The antibody covered a patch of helices and loops on a MerR family transcriptional regulator from Nocardia, where nonpolar side chains lay among charged ones and exposed backbone. Every structure and binding outcome here came from prediction, and nothing was measured.

Target: MLTLFRRSCHRSLTIARKNLSVPPVAGPGASGSNWDMPDTADGSMTIGEVSELLGVAPSTLRWWERQGLIAPAQRRSGRRLYSRAEIRTLAIIRIWQASGQLSLDDIAVMLAGRDGSLHWHDVVRAKIADCEAQMERLAAAKRYLEFALPCHRDNPVADCPCLAEEVDKYLVERQTSSTR

Starting antibody: VH: QVQLPESGPRLVKPSETLSLTCSVSGESIDSSRYSWTWIRQHPGKGLEWIGNIYSSGITFYSPSLKTRLTISIDTSKNQFYLRLNSATAADTAVYYCARGGPVYTGAILITYVMDVWGQGTTVTVSS VL: DIVMTQSPLSLPVTPGEPASISCRSSQSLLSSNGNNYLDWYLQKPGQSPQLLIYLASNRASGVPDRFSGSGSGTYFTLKISRVEAEDVGVYYCMQSLRLPYTFGQGTKVEIK

The predicted pose of the binder on its target:
């Protein structure tokens, strides 16, 4: 999703599909890049059809609706129906969750964006910062584990002097902080 | 029914921090359905939007107040807060909190509108 | 900042007669999505504001159909087809297209 927010939109969508060979826009029947809504009554799909299309459980679609991300779809014969525009919005929500790891709150702010204000940039910047913080924590965890590998003890809890020193250091530090 | 009572000190000394609480009852603020807003009303100036917050903590502030302003949220208490540092007499106003309800065009969430307002609380900044 | 200008600032009315309030913005409120980001609020005496109209022409829940909004771009109108005594108060327009969101100065509607 880097290029959706840093480069032209059509380029970022291609990258987000992870090297899938999707042909450019073509007439009806082209594989995936020229999606047309299946023939249905009134050009709408049921919740079950959308669930299958997007790979999202019907309960998840109802949850997004309860959380205010989409309006209730028009019902027909007791069934909830989704228009072409609604299906595209549902696909956007799924892409943002899957590729951007955005929360529903993040997505709501991005959907409610304003022309010319770039509100959504603040959401993206915050998420990038979160990702960078996670990468640093994981890198630190990796370094810690790499320093543990030279220990050849069969029972590190009982027998590792490096771990025992680390535990003592931790407990002394906690004790010093508590007495202040 | 949803209610949004405002609370906090009614008199604030100049240079001190103006602090208000909006307590939401009748629904949860731990939801992406709504935005939560502070507005104030000066007798001679009418209504002024201060800023808003989402349950995630994402905030948007009026540029004129941004350097002194913090809006925060505590979903476990169902409350959101206004802090305005370095108060001056110009900050004397009635302060309202409001719920931003979702608005759609077709299926698409396009904005929030302030569909529920608190009763307001008067804050005076004076020696 | 988008400046919102209301006219008139004071509007004495006789119950049963129509009333009209205009609101002008210093910039277009028409978004690329086709919506005008203009809302109307009523503040009755001693009360907090309440939403009447959102996105220029949509009535909020519970608002009587005697209230209607119209307009696009930089000029908007709120109409009351038959004023009732409970309609007195101060009417505000507000734009929500660009931060900071800004209000008009208000129109005080009162019974003659």
């Amino acid at each position: 999703m880097l290029t959706l927010f840093r480069r032209s939109c059509h380029r970022s969508l291609t990258i987000a599909r992870k090297n899938l060979s999707v042909p450019p826009v073509a007439g009806p029947g082209a594989s995936g890049s020229n999606w047309d809504m299946p023939d249905t009554a009134d050009g709408s799909m049921t919740i079950g059809e959308v669930s299958e299309l997007l790979g999202v459980a019907p309960s998840t679609l109802r949850w997004w609706e309860r959380q205010g991300l989409i309006a209730p779809a028009q019902r027909r014969s007791g069934r909830r129906l989704y228009s072409r525009a609604e299906i595209r919005t549902l696909a956007i929500i799924r892409i943002w969750q899957a590729s951007g790891q955005l929360s529903l709150d993040d997505i709501a702010v991005m959907l409610a964006g304003r022309d010319g204000s770039l509100h959504w940039h603040d959401v993206v910047r915050a998420k990038i910062a979160d990702c960078e913080a996670q990468m640093e924590r994981l890198a630190a965890a990796k370094r810690y584990l790499e320093f543990a590998l030279p220990c050849h003890r069969d029972n590190p809890v009982a027998d590792c002097p490096c771990l025992a020193e680390e535990v003592d250091k931790y407990l002394v530090e906690r004790q010093t902080s508590s007495t202040r | 029914q949803v209610q949004l009572p405002e609370s906090g000190p009614r008199l604030v000394k100049p240079s001190e921090t103006l602090s208000l609480t909006c307590s939401v009852s009748g629904e949860s603020i731990d939801s992406s359905r709504y935005s939560w807003t502070w507005i104030r009303q000066h007798p001679g100036k009418g209504l002024e939007w201060i800023g808003n917050i989402y349950s995630s903590g994402i905030t948007f502030y009026s540029p004129s107040l941004k350097t002194r302003l913090t809006i925060s949220i505590d979903t476990s208490k169902n409350q959101f807060y206004l802090r305005l540092n370095s108060a001056t007499a110009a900050d004397t106003a009635v302060y309202y909190c409001a719920r931003g309800g979702p608005v759609y065009t077709g299926a698409i969430l396009i904005t929030y509108v302030m569909d529920v307002w608190g009763q307001g609380t008067t804050v005076t900044v004076s020696s | 900042d988008i400046v919102m200008t209301q006219s008139p600032l004071s509007l004495p009315v006789t119950p049963g007669e129509p009333a009209s309030i205009s609101c002008r913005s210093s910039q277009s409120l028409l978004s690329s999505n086709g919506n005008n980001y203009l809302d109307w609020y009523l503040q009755k005496p001693g009360q907090s504001p309440q939403l009447l109209i959102y996105l220029a022409s949509n009535r909020a829940s519970g608002v009587p159909d005697r209230f209607s909004g119209s307009g696009s771009g930089t000029y908007f109108t709120l109409k009351i087809s038959r004023v009732e005594a409970e309609d007195v108060g101060v009417y505000y327009c507000m734009q929500s297209l660009r931060l900071p969101y800004t209000f008009g100065q208000g129109t005080k509607v009162e019974i003659k």

Numbering runs sequentially along each chain. Antibody residues are marked heavy or light, and all others belong to the target.

## Design 1

Heavy Ser32 to Leu was paired with heavy Ile110 to Leu. The serine, in CDR-H1, had hydrogen-bonded to Gln67 and Asp105, while the isoleucine grazed the target.

The pair was predicted to be beneficial and was kept. Heavy Leu32 gave up those bonds but nestled against Gln67, Gly68, Leu69, Leu104, Asp105 and Ala108. Covering this partly nonpolar patch probably helped, though neither mutation was tested alone.

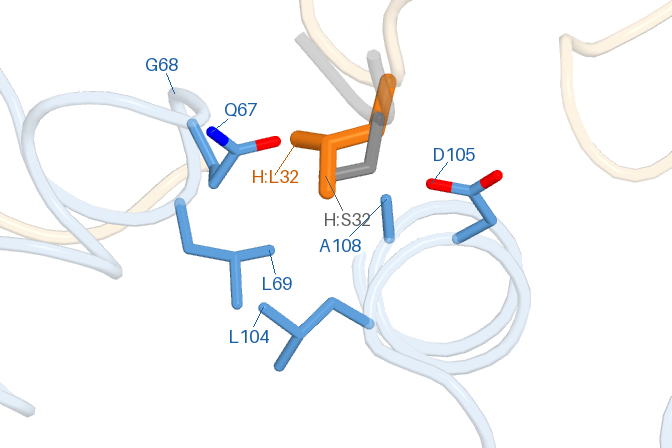
Heavy Ser32 to Leu near Gln67, Leu69 and Leu104, with the old side chain gray, the new one orange and target residues blue. These views use one predicted model apiece and draw its polar contacts as dashes; the discussion ignores those that don't recur across predictions.

## Design 2

The mutations were heavy Tyr112 to Lys, light Leu30 to Asn and light Ser96 to Thr. The tyrosine had rested on Ala112, the serine's backbone had bonded to Arg114, and the leucine had no stable contact.

Predicted affinity was far lower than for design 1. No reliable binding arrangement emerged, leaving the cause unclear.

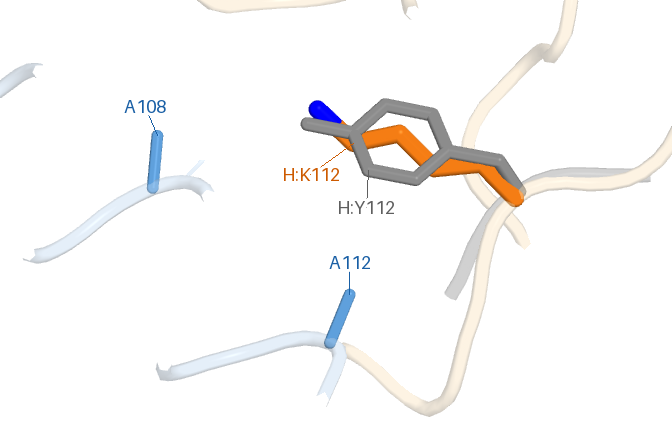
Heavy Tyr112 to Lys near target Ala108 and Ala112.

## Design 3

Heavy Ser55 to Arg joined heavy Thr111 to Gly and light Leu97 to Phe. The serine had brushed Asp105, the threonine had hydrogen-bonded to Arg114, and the leucine's backbone had bonded to Ser117.

This combination outperformed design 1 in silico and became the best design so far. Heavy Arg55 formed a salt bridge with Asp105, and light Phe97 lay against Arg114, Asp115 and Gly116. Charge pairing and broader packing may together have outweighed the threonine's lost bond.

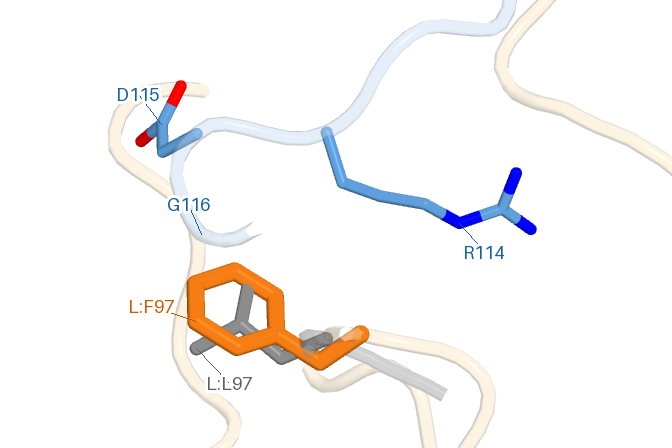
Light Leu97 to Phe beside Arg114, Asp115 and Gly116.

## Design 4

Next came heavy Tyr104 to Leu, light Ser32 to Ala and light Phe97 to Tyr. The tyrosine had bonded to Gly68's backbone, the serine to Asp115, and the phenylalanine had covered Arg114 through Gly116.

The set was expected to hurt badly. Heavy Leu104 touched only Ala71, light Ala32 kept just its backbone bond, and light Tyr97 lost Arg114. Removing the hydroxyls that bonded to the target plausibly contributed.

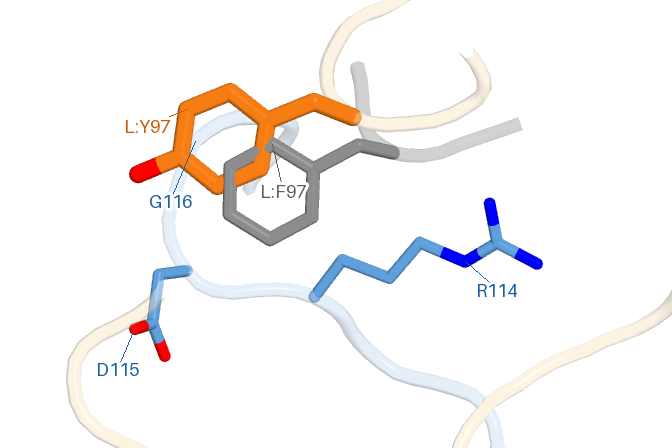
Light Phe97 to Tyr beside Arg114, Asp115 and Gly116.

## Design 5

The heavy chain took Leu32 to Ser, Gly106 to Arg and Leu109 to Pro. The leucines had packed around Leu104 and Ala108, respectively, while the glycine skimmed Ala71 and Glu86.

By the model, this design was much less likely to bind than design 3. The serine regained hydrogen bonds, but the proline touched only Leu111, and heavy Ala107 lost its backbone bonds. Proline and the loss of flexible glycine may have distorted CDR-H3.

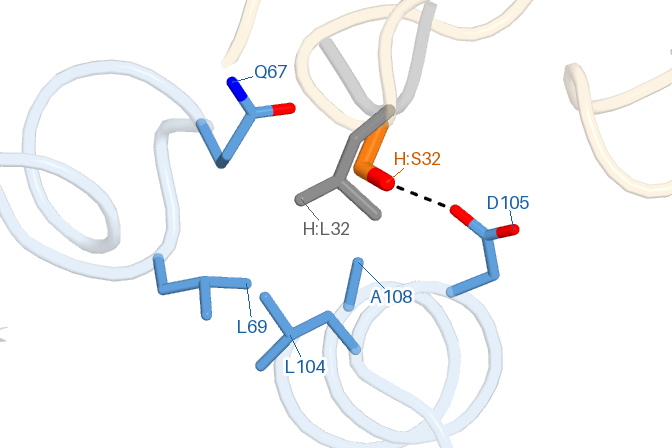
Heavy Leu32 to Ser near Gln67, Leu69 and Leu104.

## Design 6

Heavy Leu32 to Ser and heavy Leu109 to Pro recurred with light Phe97 to Glu. The leucines had shared Ala108, and the phenylalanine had lain along the Arg114 loop.

Predicted affinity dropped steeply, and the model found no dependable placement. Stripping nonpolar packing from several sites was a possible cause.

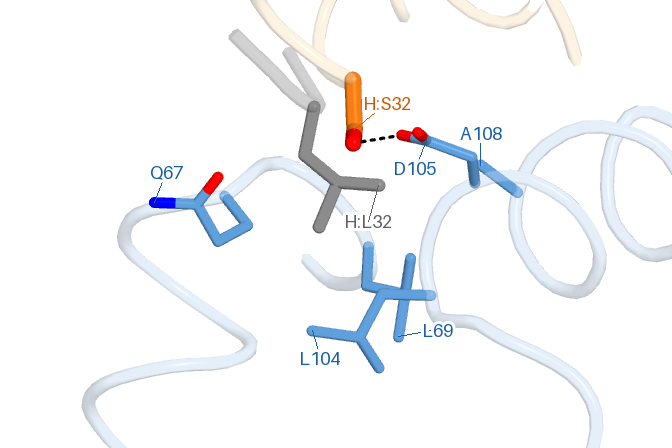
Heavy Leu32 to Ser beside Leu104, Asp105 and Ala108.

## Design 7

This design carried heavy Arg33 to Trp, Ser56 to His and Ala107 to Met. The arginine had bonded to Arg66's backbone, the serine had touched Asp105, and the alanine's backbone had bonded to Ala71 and Glu86.

It greatly underperformed in silico. Yet those bonds survived, the histidine bonded to Asp106, and the methionine reached Ile70, Tyr82 and Leu90. The contacts did not explain the decline.

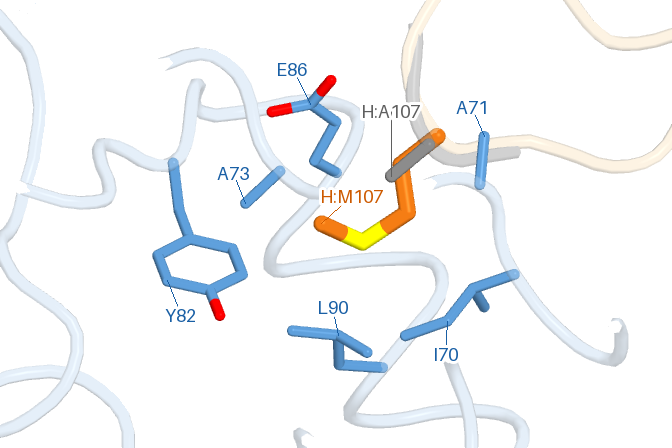
Heavy Ala107 to Met among Ile70, Tyr82, Glu86 and Leu90.

## Design 8

Heavy Arg55 to Lys accompanied heavy Ile58 to His and Ala107 to Phe. The arginine had paired with Asp105, the isoleucine had touched Val109, and the alanine had bonded to Ala71 and Glu86.

The mutations were predicted to be strongly deleterious. Lysine kept the salt bridge and histidine bonded to Asp106, but phenylalanine lost the backbone bonds, and neighboring heavy Ile108 left Ala85 and Glu86. The bulky ring may have displaced the loop.

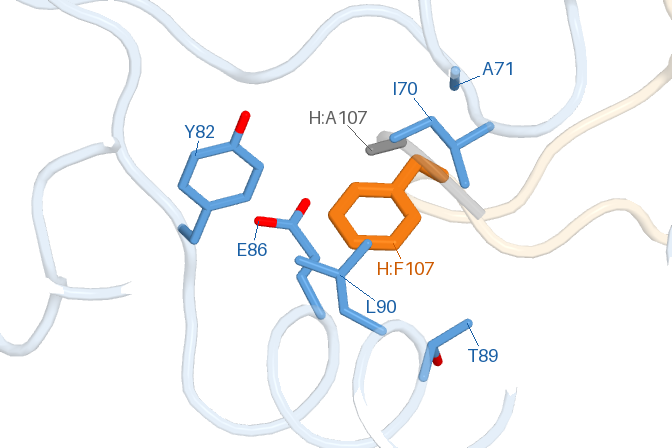
Heavy Ala107 to Phe among Ala71, Tyr82, Glu86 and Thr89.

## Design 9

The mutations were heavy Ser35 to Asn, heavy Leu110 to Val and light Tyr101 to Pro. The serine had no lasting contact, and the leucine and tyrosine had only grazed the area around Arg114.

Predicted affinity was higher than for design 3, making this the best design so far. None of the new residues made firm contact, although heavy Leu109 gained Leu111. An indirect effect on loop shape was possible, but the contacts offered little explanation.

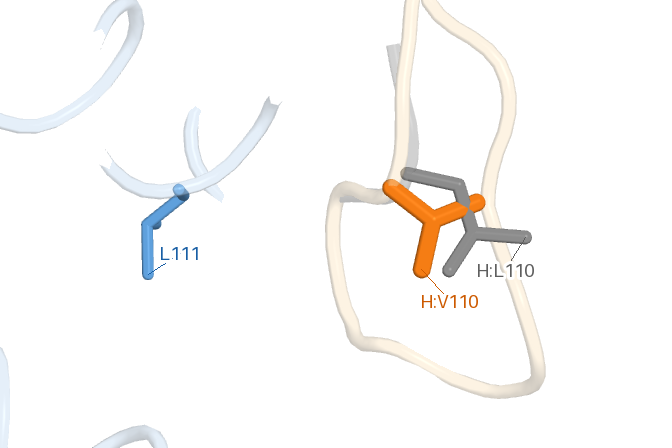
Heavy Leu110 to Val near target Leu111.

## Design 10

Heavy Ser56 to Pro, Ile58 to Leu and Leu109 to Glu came together. The serine had touched Asp105, the isoleucine had skimmed Val109, and the leucine had packed against Ala108 and Leu111.

Binding became far less likely than for design 9, by the model, which settled on no trustworthy complex. Placing a charge against nonpolar residues may have been costly.

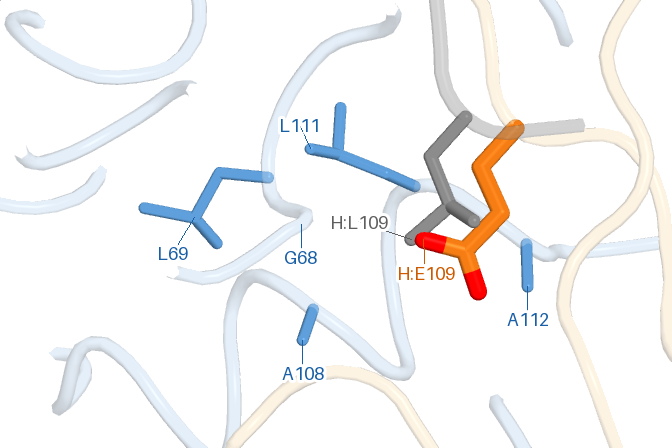
Heavy Leu109 to Glu near Leu69, Ala108 and Leu111.

## Design 11

Heavy Arg55 to Lys was combined with heavy Gly106 to Tyr and light Ser32 to Leu. The arginine had paired with Asp105, the glycine had brushed Ala71 and Glu86, and the serine had bonded to Asp115.

These changes were expected to hurt severely, and the antibody's position was uncertain. Leucine could not supply the serine's side-chain bond, and tyrosine may have crowded CDR-H3.

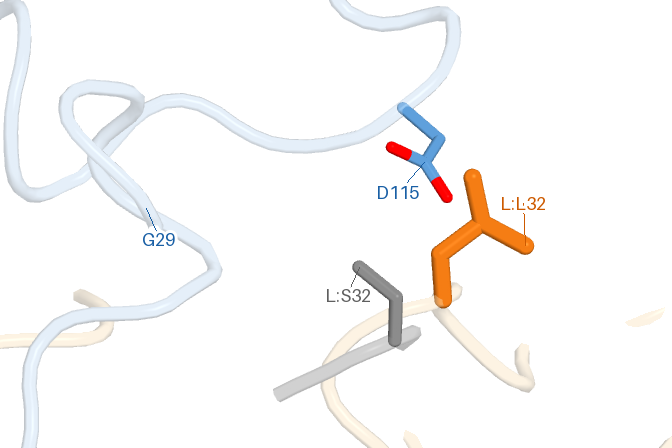
Light Ser32 to Leu near target Gly29 and Asp115.

## Design 12

This round introduced heavy Ser56 to Arg, heavy Leu109 to Phe and light Leu99 to His. The old residues had touched Asp105, the Ala108 and Leu111 patch, and His119, respectively.

The design underperformed by a wide margin in silico, despite a new salt bridge to Asp105. Phenylalanine traded Ala108 for Ala112, and heavy Ile108 lost Thr89, suggesting that the ring fitted less well than leucine.

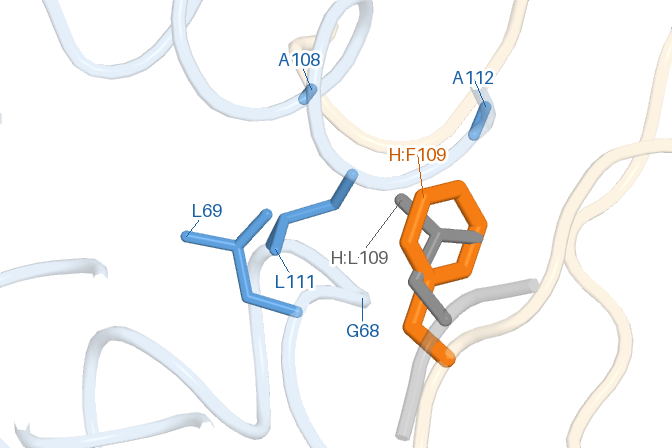
Heavy Leu109 to Phe near Ala108, Leu111 and Ala112.

## Design 13

Heavy Leu109 to His was paired with heavy Gly111 to Ser. The leucine had sat against Ala108 and Leu111, and the glycine had barely reached Ala112 and Arg114.

The pair was predicted to be deleterious. Histidine touched only Ala112, and serine added no bond, so lost nonpolar packing was a likely reason.

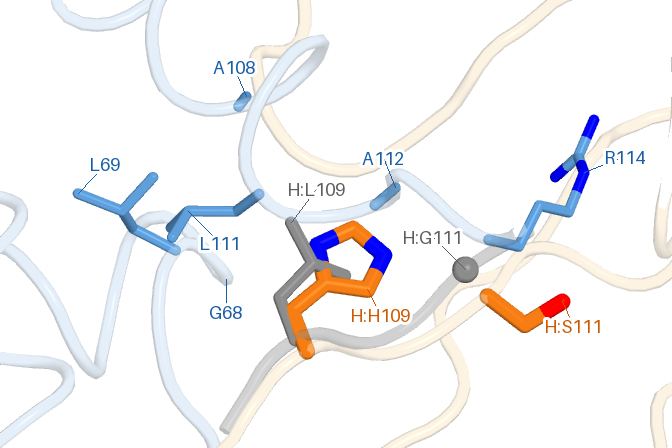
Heavy Leu109 to His and Gly111 to Ser near Ala108, Leu111 and Arg114.

## Design 14

The heavy chain received Leu32 to Ile, Arg55 to Met and Leu109 to Arg. The leucines had contacted Leu104 and Leu111, respectively, and the arginine had paired with Asp105.

Predicted affinity fell sharply. Isoleucine preserved the packing, but methionine lost the salt bridge, and heavy Arg109 exchanged its nonpolar contacts for a bond to Gly68's backbone. Either loss could have mattered.

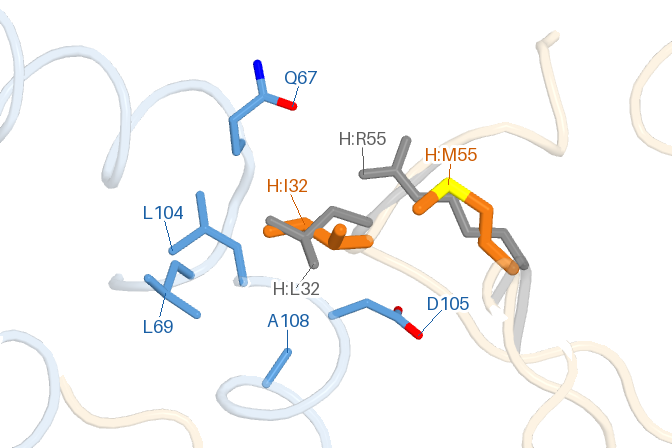
Heavy Leu32 to Ile and Arg55 to Met near Gln67, Leu104 and Asp105.

## Design 15

Heavy Tyr112 to Arg came with light Phe97 to Glu. The rings had rested on Ala112 and on Arg114 through Gly116, respectively.

The model made this design less likely to bind. Arginine bonded to Ala108's backbone, while glutamate hardly touched the target and formed no salt bridge with Arg114. Charges apparently substituted poorly for aromatic packing.

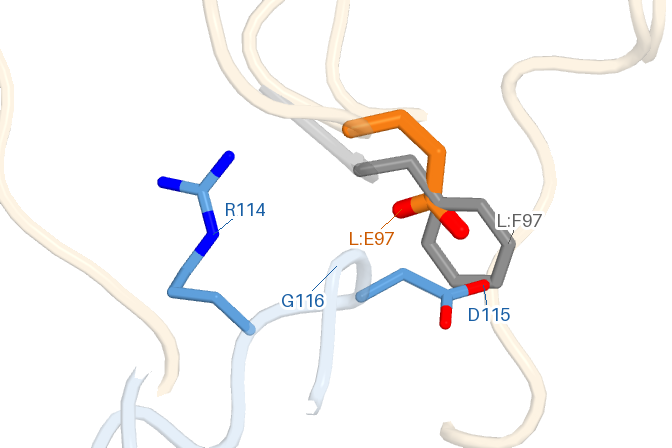
Light Phe97 to Glu beside Arg114, Asp115 and Gly116.

## What the predictions favor

Design 9 was the best overall and far outperformed the start in silico, with a moderately confident interface. It carried heavy Leu32, Asn35, Arg55, Val110 and Gly111, plus light Phe97 and Pro101.

Final antibody: VH: QVQLPESGPRLVKPSETLSLTCSVSGESIDSLRYNWTWIRQHPGKGLEWIGNIYRSGITFYSPSLKTRLTISIDTSKNQFYLRLNSATAADTAVYYCARGGPVYTGAILVGYVMDVWGQGTTVTVSS VL: DIVMTQSPLSLPVTPGEPASISCRSSQSLLSSNGNNYLDWYLQKPGQSPQLLIYLASNRASGVPDRFSGSGSGTYFTLKISRVEAEDVGVYYCMQSFRLPPTFGQGTKVEIK

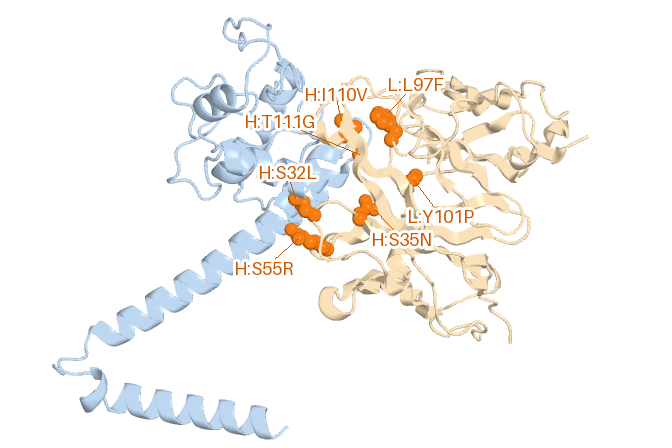
The whole final complex, with the target pale blue, the antibody pale orange and side chains that differ from the start as orange spheres.

Because mutations came in groups, each preference is an inference. The predictions favor leucine at heavy 32 against Leu104 and at heavy 109 against Ala108 and Leu111, with arginine at heavy 55 facing Asp105. They favor aromatic packing from light Phe97 along Arg114 through Gly116 and from heavy Tyr112 on Ala112, with hydrogen bonds from heavy Tyr104 to Gly68 and light Ser32 to Asp115.

The predictions also favor small residues at heavy 106, 107 and 111, with the backbone of heavy Ala107 bonded to Ala71 and Glu86. They argue against bulk at those positions, against rings or charges at heavy 109, and against replacing the contacting aromatic residues with charged ones.